# A minibinder against a thiamine-binding protein domain

## The starting interface

The starting design is a 90-residue minibinder that lays a strand and a helix against its target, a thiamine-binding protein domain-containing protein from Euryarchaeota. Nothing here is measured experimentally; all structures and binding effects are computational predictions.

Target sequence: MIVAEFSMVPMGSGTSAGDYIKAIHHILGEAEVNFIPGPMSTAVEGKSLQELFDLMEKANDKLVQMGVKRIITTIRIDMRLDKEISMQSKLSRVRSDSN

Starting design: GREEYYRFTYKRVGGEERLSFEYSSEELPPLLSPEANLVIDIDLDSDRISDEDVLEAYRAWLEFVRRLARKYPDNPLVDVAELRIRKRRQ

Modelled complex:
């Protein structure tokens, strides 16, 4: 499992962030991946980088249909593929380190 | 330094693709290309980052770009695509 945090920002299109974020969350829900929406980004669990890019292809399909012609996507990925990693396990580590 | 930067560029000119690559280990991160319409910026935040991890991200990104380019030959979104990878240590 790979945990990724991503945000997608359409540029120069006039499309509001809320509109495309809703569309992206719908795609993630239909794909039945675990995800956590955040105020600046969305956290997603994937089986591989390929699965994450397949999901992003679906997201880009939708944005193209909405008239978007420029997108900046930021992805932060935890690549510890030698053990099971989840959004929950990452949150536990942060809380433990904070105390 | 503590960080390595990889920039991969895909250009579609008259139906032909051109690929380029840029690497930096000491300087400020490469600026986003002003001509790129599809930019993916990956921060590989792991204790065990290797060159193979970078290549895996590149291969997945290139397949993604090529599929979009075939689907949307007339949309400028994929005329210039850029992948930037920052390889960091925790």

Binder residues N37 to D45, mostly in the third strand, form backbone hydrogen bonds with target I71 to I77. Alongside, the binder's first helix meets a target helix. Binder I40 and F64 cover hydrophobic target F53 and M56, while binder R67, K71 and Y72 engage acidic target D54, E57 and D61.

Each variant is built on and compared with the parent sequence, meaning the best design so far.

## The hydrophobic patch and flanking loops

The first variant combines E56R and L77A. Binder E56 rests against target L49, and binder L77, in the loop after the helix, against target R70 and I71. Relative to the parent sequence, predicted binding deteriorates. Binder R56 finds no lasting partner, A77 only grazes target I71, and binder D43 loses its salt bridge to target R76. Reduced packing probably contributes, though neither replacement is tested alone.

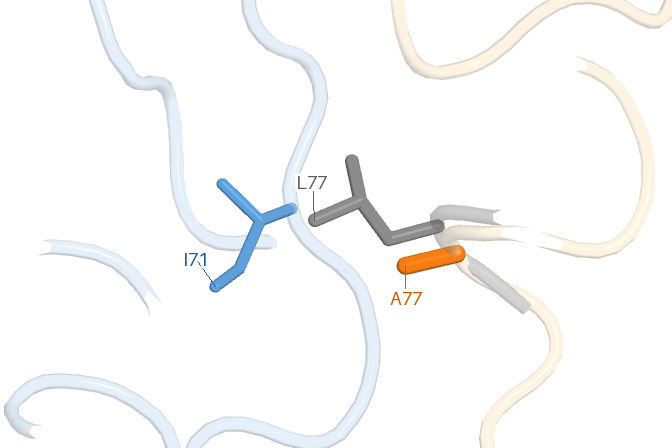
L77A beside target I71, with the old binder overlaid on the new pose, the old side chain gray, the new one orange and the target blue. Only one of the repeated predictions is pictured each time, with dashes for its possible hydrogen bonds; some don't hold up in repeat predictions, and the text doesn't count them.

Next come I40L and E56I. On the binder strand, I40 contacts target F53, M56 and I75; on the helix, E56 contacts target L49. The model estimates that the pair diminishes binding. Binder L40 keeps the same partners, but I56 scarcely reaches target L49, and target F53 loses binder W61 and F64 while gaining I42. Disturbed aromatic packing may be the cost.

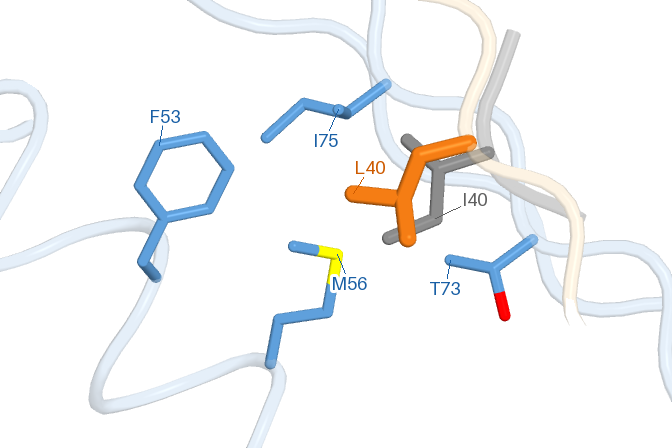
I40L among target F53, M56, T73 and I75.

R48K alters a binder loop residue that forms a salt bridge with target D82. The modelled complex is likely no tighter or looser than with the parent sequence. Lysine only brushes target L81 and D82, suggesting that the bridge contributes little. The parent sequence keeps arginine.

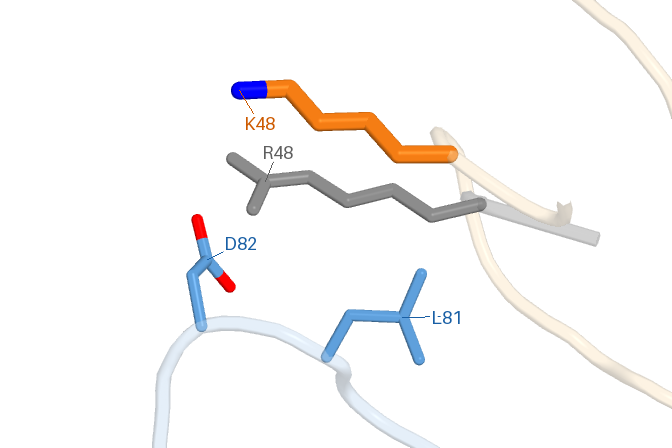
R48K near target L81 and D82.

P34R lies in the binder loop leading into the strand, where proline makes a glancing contact with target R70. This replacement is predicted to enhance affinity. Arginine has no steady target contact itself, but the binder moves. Its N37 backbone now pairs with target T73, its V39 backbone gains target I75, and its L38 settles against target T73. The strand pairing has slid by two residues, which keeps side chains on the same face of the sheet. Removing proline's backbone constraint may permit this new register. P34R is carried forward.

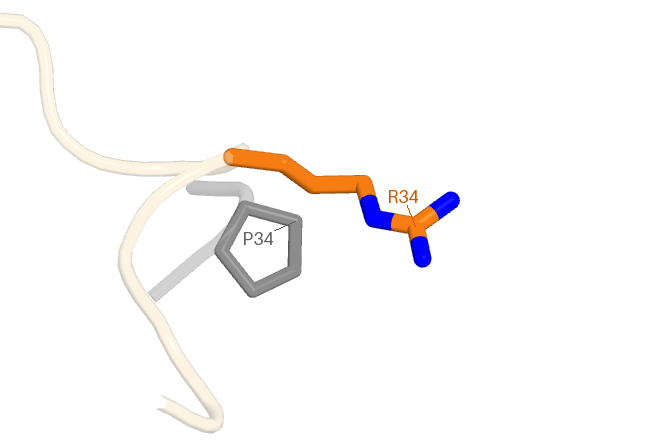
P34R, with the old binder overlaid on the new pose and no target residue near enough to draw.

## The paired strands and acidic helix face

D43N and K71N each remove a charge. The binder D43 backbone pairs with target I77 and M79, while binder K71 forms salt bridges with target E57 and D61. For this variant, predicted binding is lower. Binder N43 retains the pairing and adds a hydrogen bond to target D78, but N71 offers only a hydrogen bond to target E57. Losing lysine's reach and charge is the likelier cause, although the replacements are not separated.

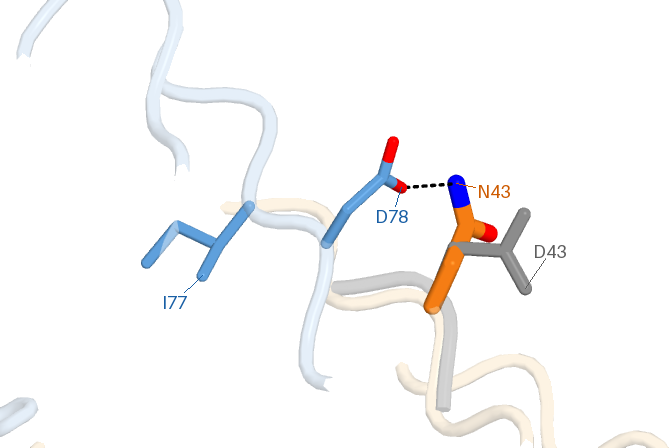
D43N beside target I77 and D78, with the old binder overlaid on the new pose.

L38H changes a binder strand residue that leans on target T73. Compared with the parent sequence, modelled binding worsens. Histidine keeps that contact and adds a hydrogen bond to it, yet binder I42 loses target L49 and M79. The new bond may not repay the cost of placing a polar ring here and loosening the packing farther along.

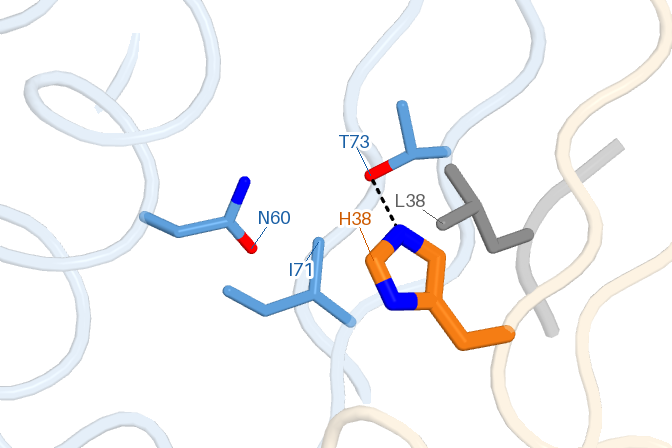
L38H among target N60, I71 and T73.

Y72N sits just past the binder helix, where tyrosine hydrogen-bonds to target D61 and lies against target V64. The model estimates that this replacement greatly diminishes binding. Asparagine hardly reaches either, and the backbone bonds from binder N37 to target T73 and binder V39 to target I75 disappear. Tyrosine's ring and hydroxyl apparently provide an anchor that also steadies the strand pairing.

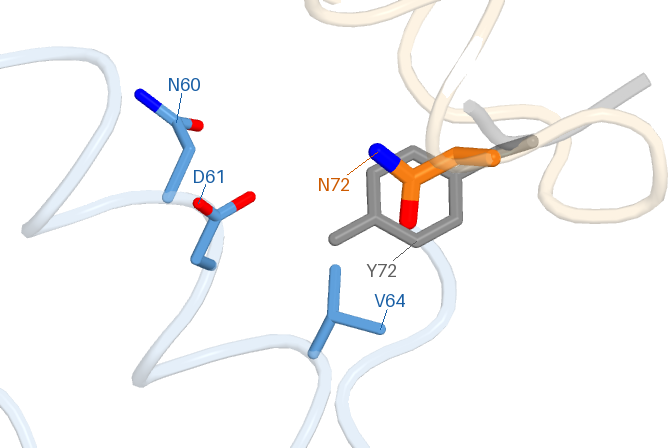
Y72N near target N60, D61 and V64.

D41E lengthens a binder strand residue that touches target R76 and pairs through its backbone with target I75 and I77. The predicted complex is about as tight as with the parent sequence. Glutamate preserves the pairing and forms a salt bridge with target R76. Competition from water may offset that attraction, and the replacement is not kept.

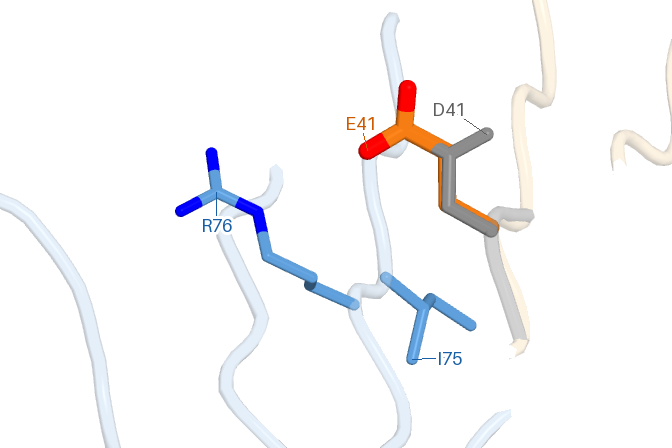
D41E beside target I75 and R76.

N37G is combined with F64I. Binder N37 shares a backbone bond with target T73, and binder F64 covers target F53, M56 and E57. The variant is predicted to reduce affinity sharply. Binder I64 no longer reaches target M56, and the strand slips toward its starting register, with binder G37 and V39 pairing with target I71. Glycine's flexibility, the missing aromatic ring, or both could be responsible.

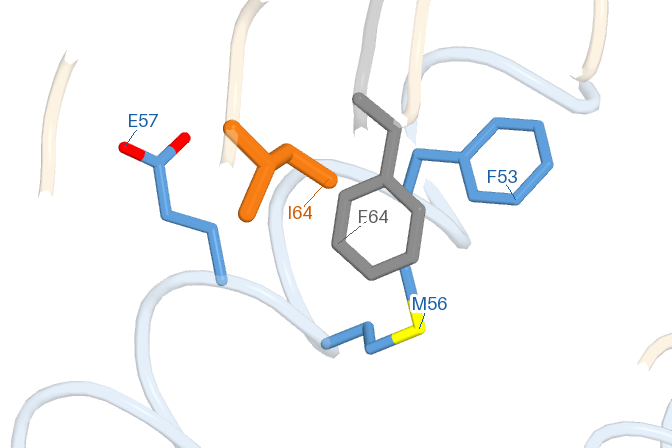
F64I against target F53, M56 and E57.

R67H is tried together with Y72N. Binder R67 forms salt bridges with target D54 and E57, while binder Y72 engages target D61 and V64. For this pair, computed binding is far lower. Histidine manages only a hydrogen bond to target E57, binder N72 has no stable partner, and binder L68 leaves target N60. Because Y72N alone already brings a large predicted loss, the cost of R67H remains unclear.

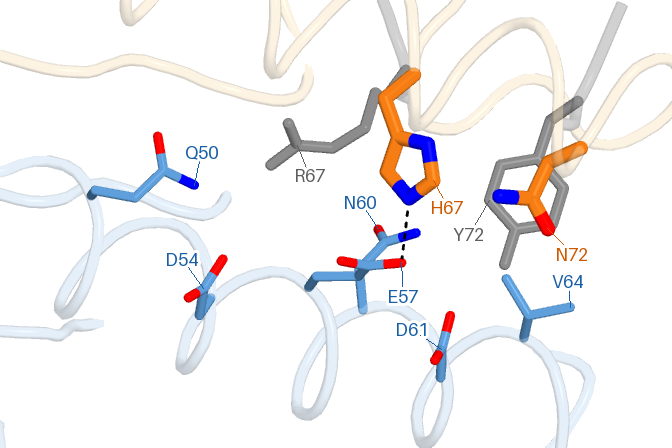
R67H and Y72N with target Q50, D54, E57, N60, D61 and V64.

I40R comes with K71H. Binder I40 now nestles among target F53, I75 and I77, and binder K71 bridges target E57 and D61. Against the parent sequence, predicted binding deteriorates severely. The binder cannot be placed reliably, so no new contacts can be described. A charge forced into a hydrophobic site is a plausible cause, and mostly neutral histidine would also be a poor substitute for lysine.

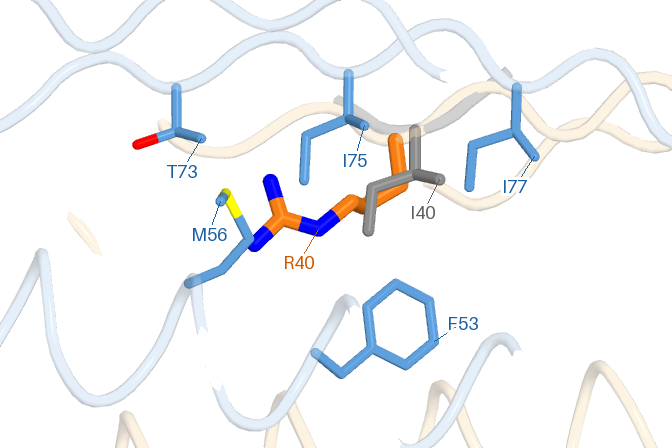
I40R among target F53, M56, T73, I75 and I77, with the variant overlaid on the earlier design's pose.

## The loop following the strand

L44F and R48V are made together. Binder L44 rests on target M79, while R48 has no persistent contact in the current pose. The model estimates that the pair weakens binding. Binder F44 still meets target M79 and V48 reaches target K83, but binder I42 loses target L49 and M79. The bulkier ring may disturb its neighbor's packing, though valine could also contribute.

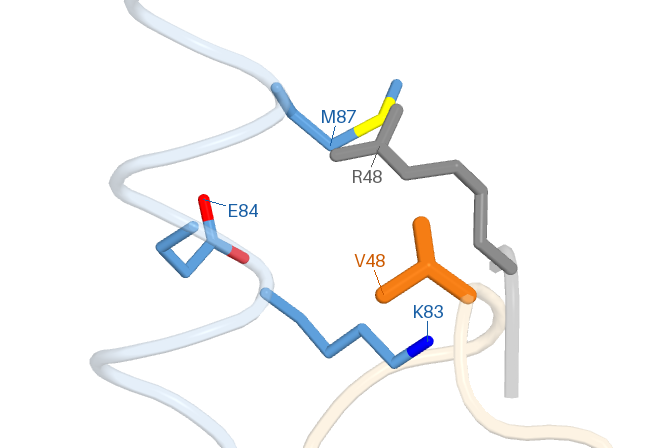
R48V near target K83, E84 and M87.

R48E reverses the charge of that same unengaged binder residue. The modelled complex is likely as tight as with the parent sequence. Glutamate also finds no regular partner. Elsewhere, binder N37 hydrogen-bonds to target R70 and binder L44 touches target L81, while binder D45 approaches the like-charged target D78. Charge at binder position 48 seems unimportant, and arginine stays.

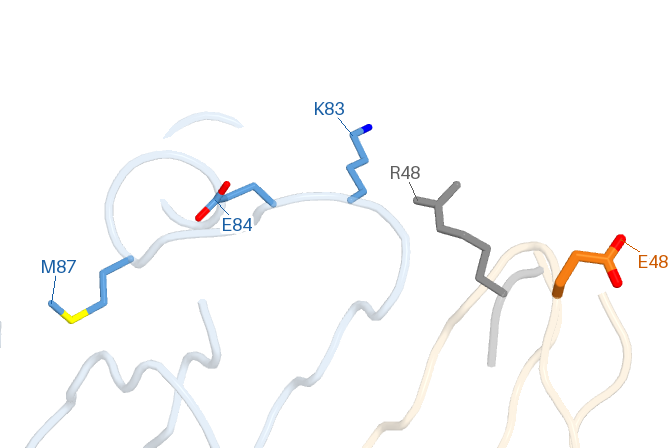
R48E near target K83, E84 and M87.

## The core between strand and helix

I42V and F64G both shrink hydrophobic side chains. Binder I42 contacts target L49, I77 and M79, and binder F64 contacts target F53, M56 and E57. The combination is predicted to reduce affinity. Valine retains only target I77, and glycine just skims target E57. The pose shifts, bringing binder I40 to target M56 and binder A57 to target F53 but breaking the salt bridge from binder K71 to target E57. This repacking probably compensates only partly for the lost volume.

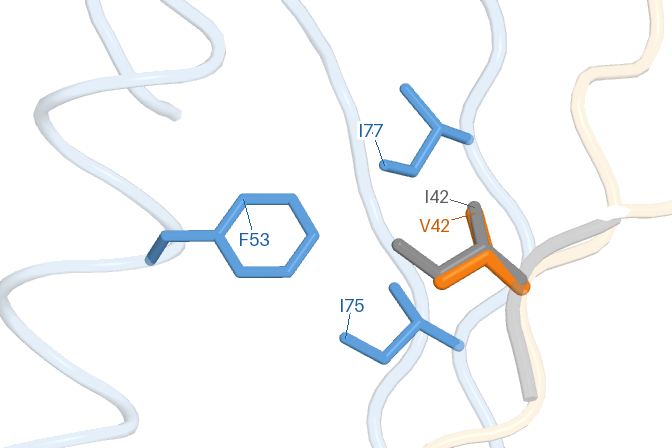
I42V among target F53, I75 and I77, with the old binder overlaid on the new pose.

I40V and F64Y alter the same core. Binder I40 touches target F53, I75 and I77, while binder F64 lies across target F53, M56 and E57. For this variant, predicted binding is higher. Tyrosine preserves the ring's contacts and adds a hydrogen bond to target N60; valine keeps target F53 and I75. Binder D45 also gains a salt bridge to target R80, and binder N75 bonds to the backbone of target V68 and K69.

The hydroxyl plausibly suits the polar rim of this patch, and the smaller valine may make room for it, but neither effect is isolated. Both replacements join P34R in the parent sequence.

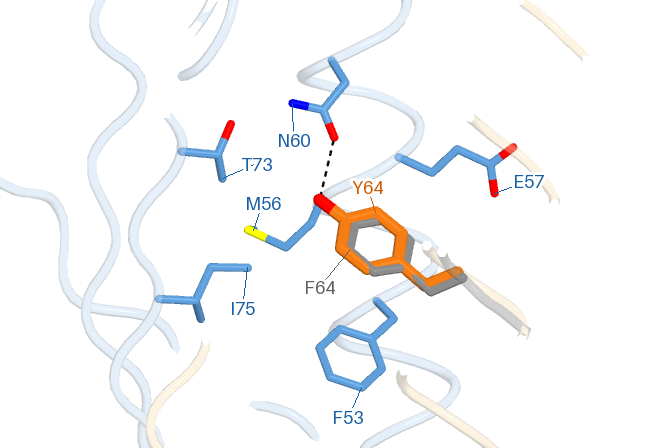
F64Y among target F53, M56, E57, N60, T73 and I75.

## The interface margins and binder helix

N37L changes a binder loop residue whose backbone pairs with target T73. Relative to the parent sequence, predicted binding is essentially unchanged. Leucine keeps the bond, while binder Y64 gains target I75 and binder L77 loses target V64. A contact made through the backbone presumably has no particular need for asparagine's side chain. The replacement is not carried forward.

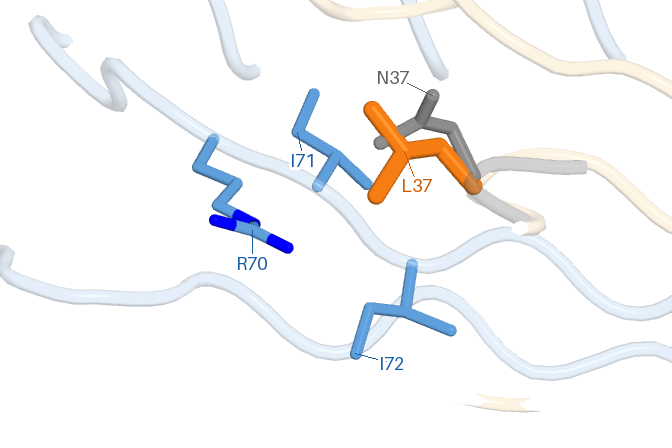
N37L near target R70, I71 and I72.

D53A removes an acid from the binder helix that only lightly touches target L81. The model estimates no appreciable change in binding. Alanine is similarly marginal, and the lost contacts, binder S46 with target L81 and binder N75 with target V68, appear dispensable here. The parent sequence keeps aspartate.

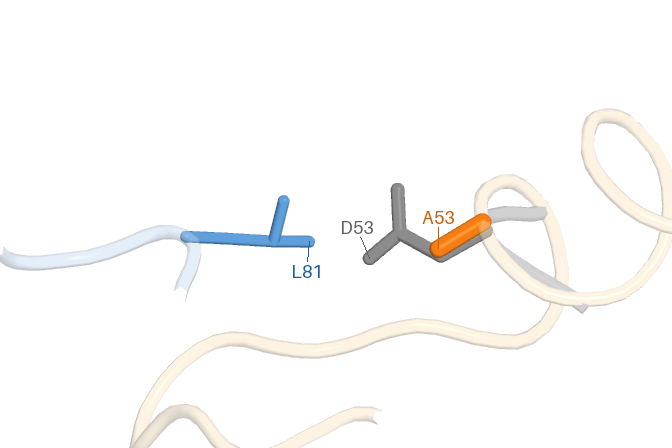
D53A near target L81.

Y64L is paired with L77K. Binder Y64 covers target F53, M56 and E57 and bonds to target N60, while binder L77 sits against target V64 and I71. The variant is predicted to reduce affinity greatly. Leucine keeps the packing partners but cannot form the hydrogen bond, and lysine leaves the hydrophobic site for target K69 and the backbone of target V68. Binder W61 also loses target F53, and binder I42 loses target M79. Poorer fit at both sites may add up, though their shares are unknown.

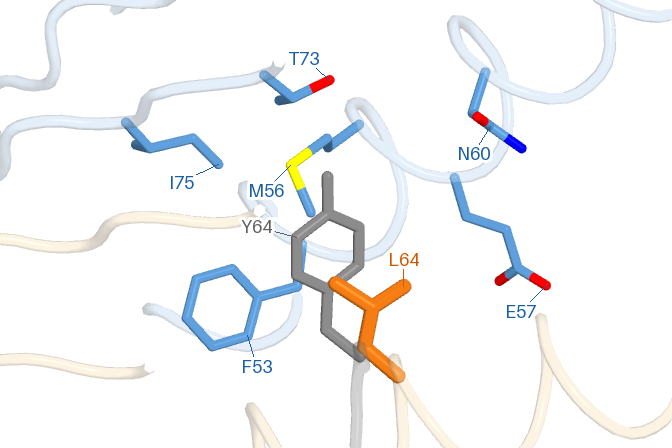
Y64L among target F53, M56, E57, N60, T73 and I75.

## The whole interface

The best design carries P34R, I40V and F64Y. Its predicted binding is far better than that of the starting design, and its interface is modelled with confidence.

Final sequence: GREEYYRFTYKRVGGEERLSFEYSSEELPPLLSREANLVVDIDLDSDRISDEDVLEAYRAWLEYVRRLARKYPDNPLVDVAELRIRKRRQ

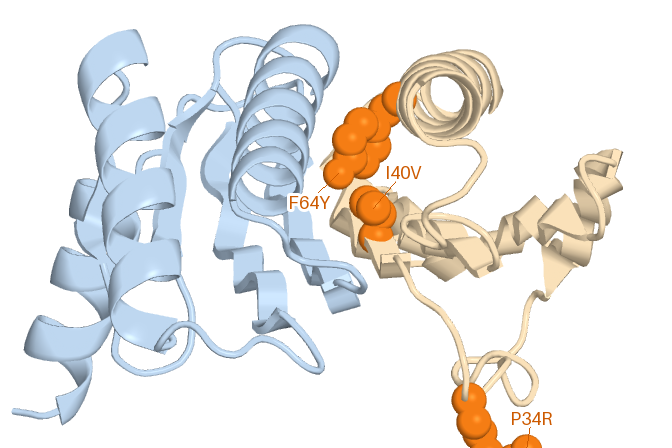
The final complex, with the target pale blue, the binder pale orange and side chains that differ from the start as orange spheres.

The predictions favor a binder whose residues 37 to 45 pair with the target backbone from T73 to L81, a register that appears when arginine replaces proline at binder position 34. Along that strand, they favor aliphatic side chains at binder positions 38, 40, 42 and 44, covering target L49, F53, T73, I75, I77 and M79.

On the helix, they favor an aromatic residue at binder position 64, best as tyrosine alongside V40, where it covers target F53 and M56 and bonds to target N60. The preferred design also keeps long, positive R67 and K71 opposite the target's acidic helix face, and hydrophobic L77 against target V64 and I71, though this evidence comes from paired replacements. Binder Y72, against target D61 and V64, has the clearest support as an individual anchor.

Binder positions 37, 41, 48 and 53 each tolerate some change without predicted gain. The predictions argue against polar or charged residues at the aliphatic sites, shrinking the aromatic anchors, and accepting an extra hydrogen bond at the expense of core packing.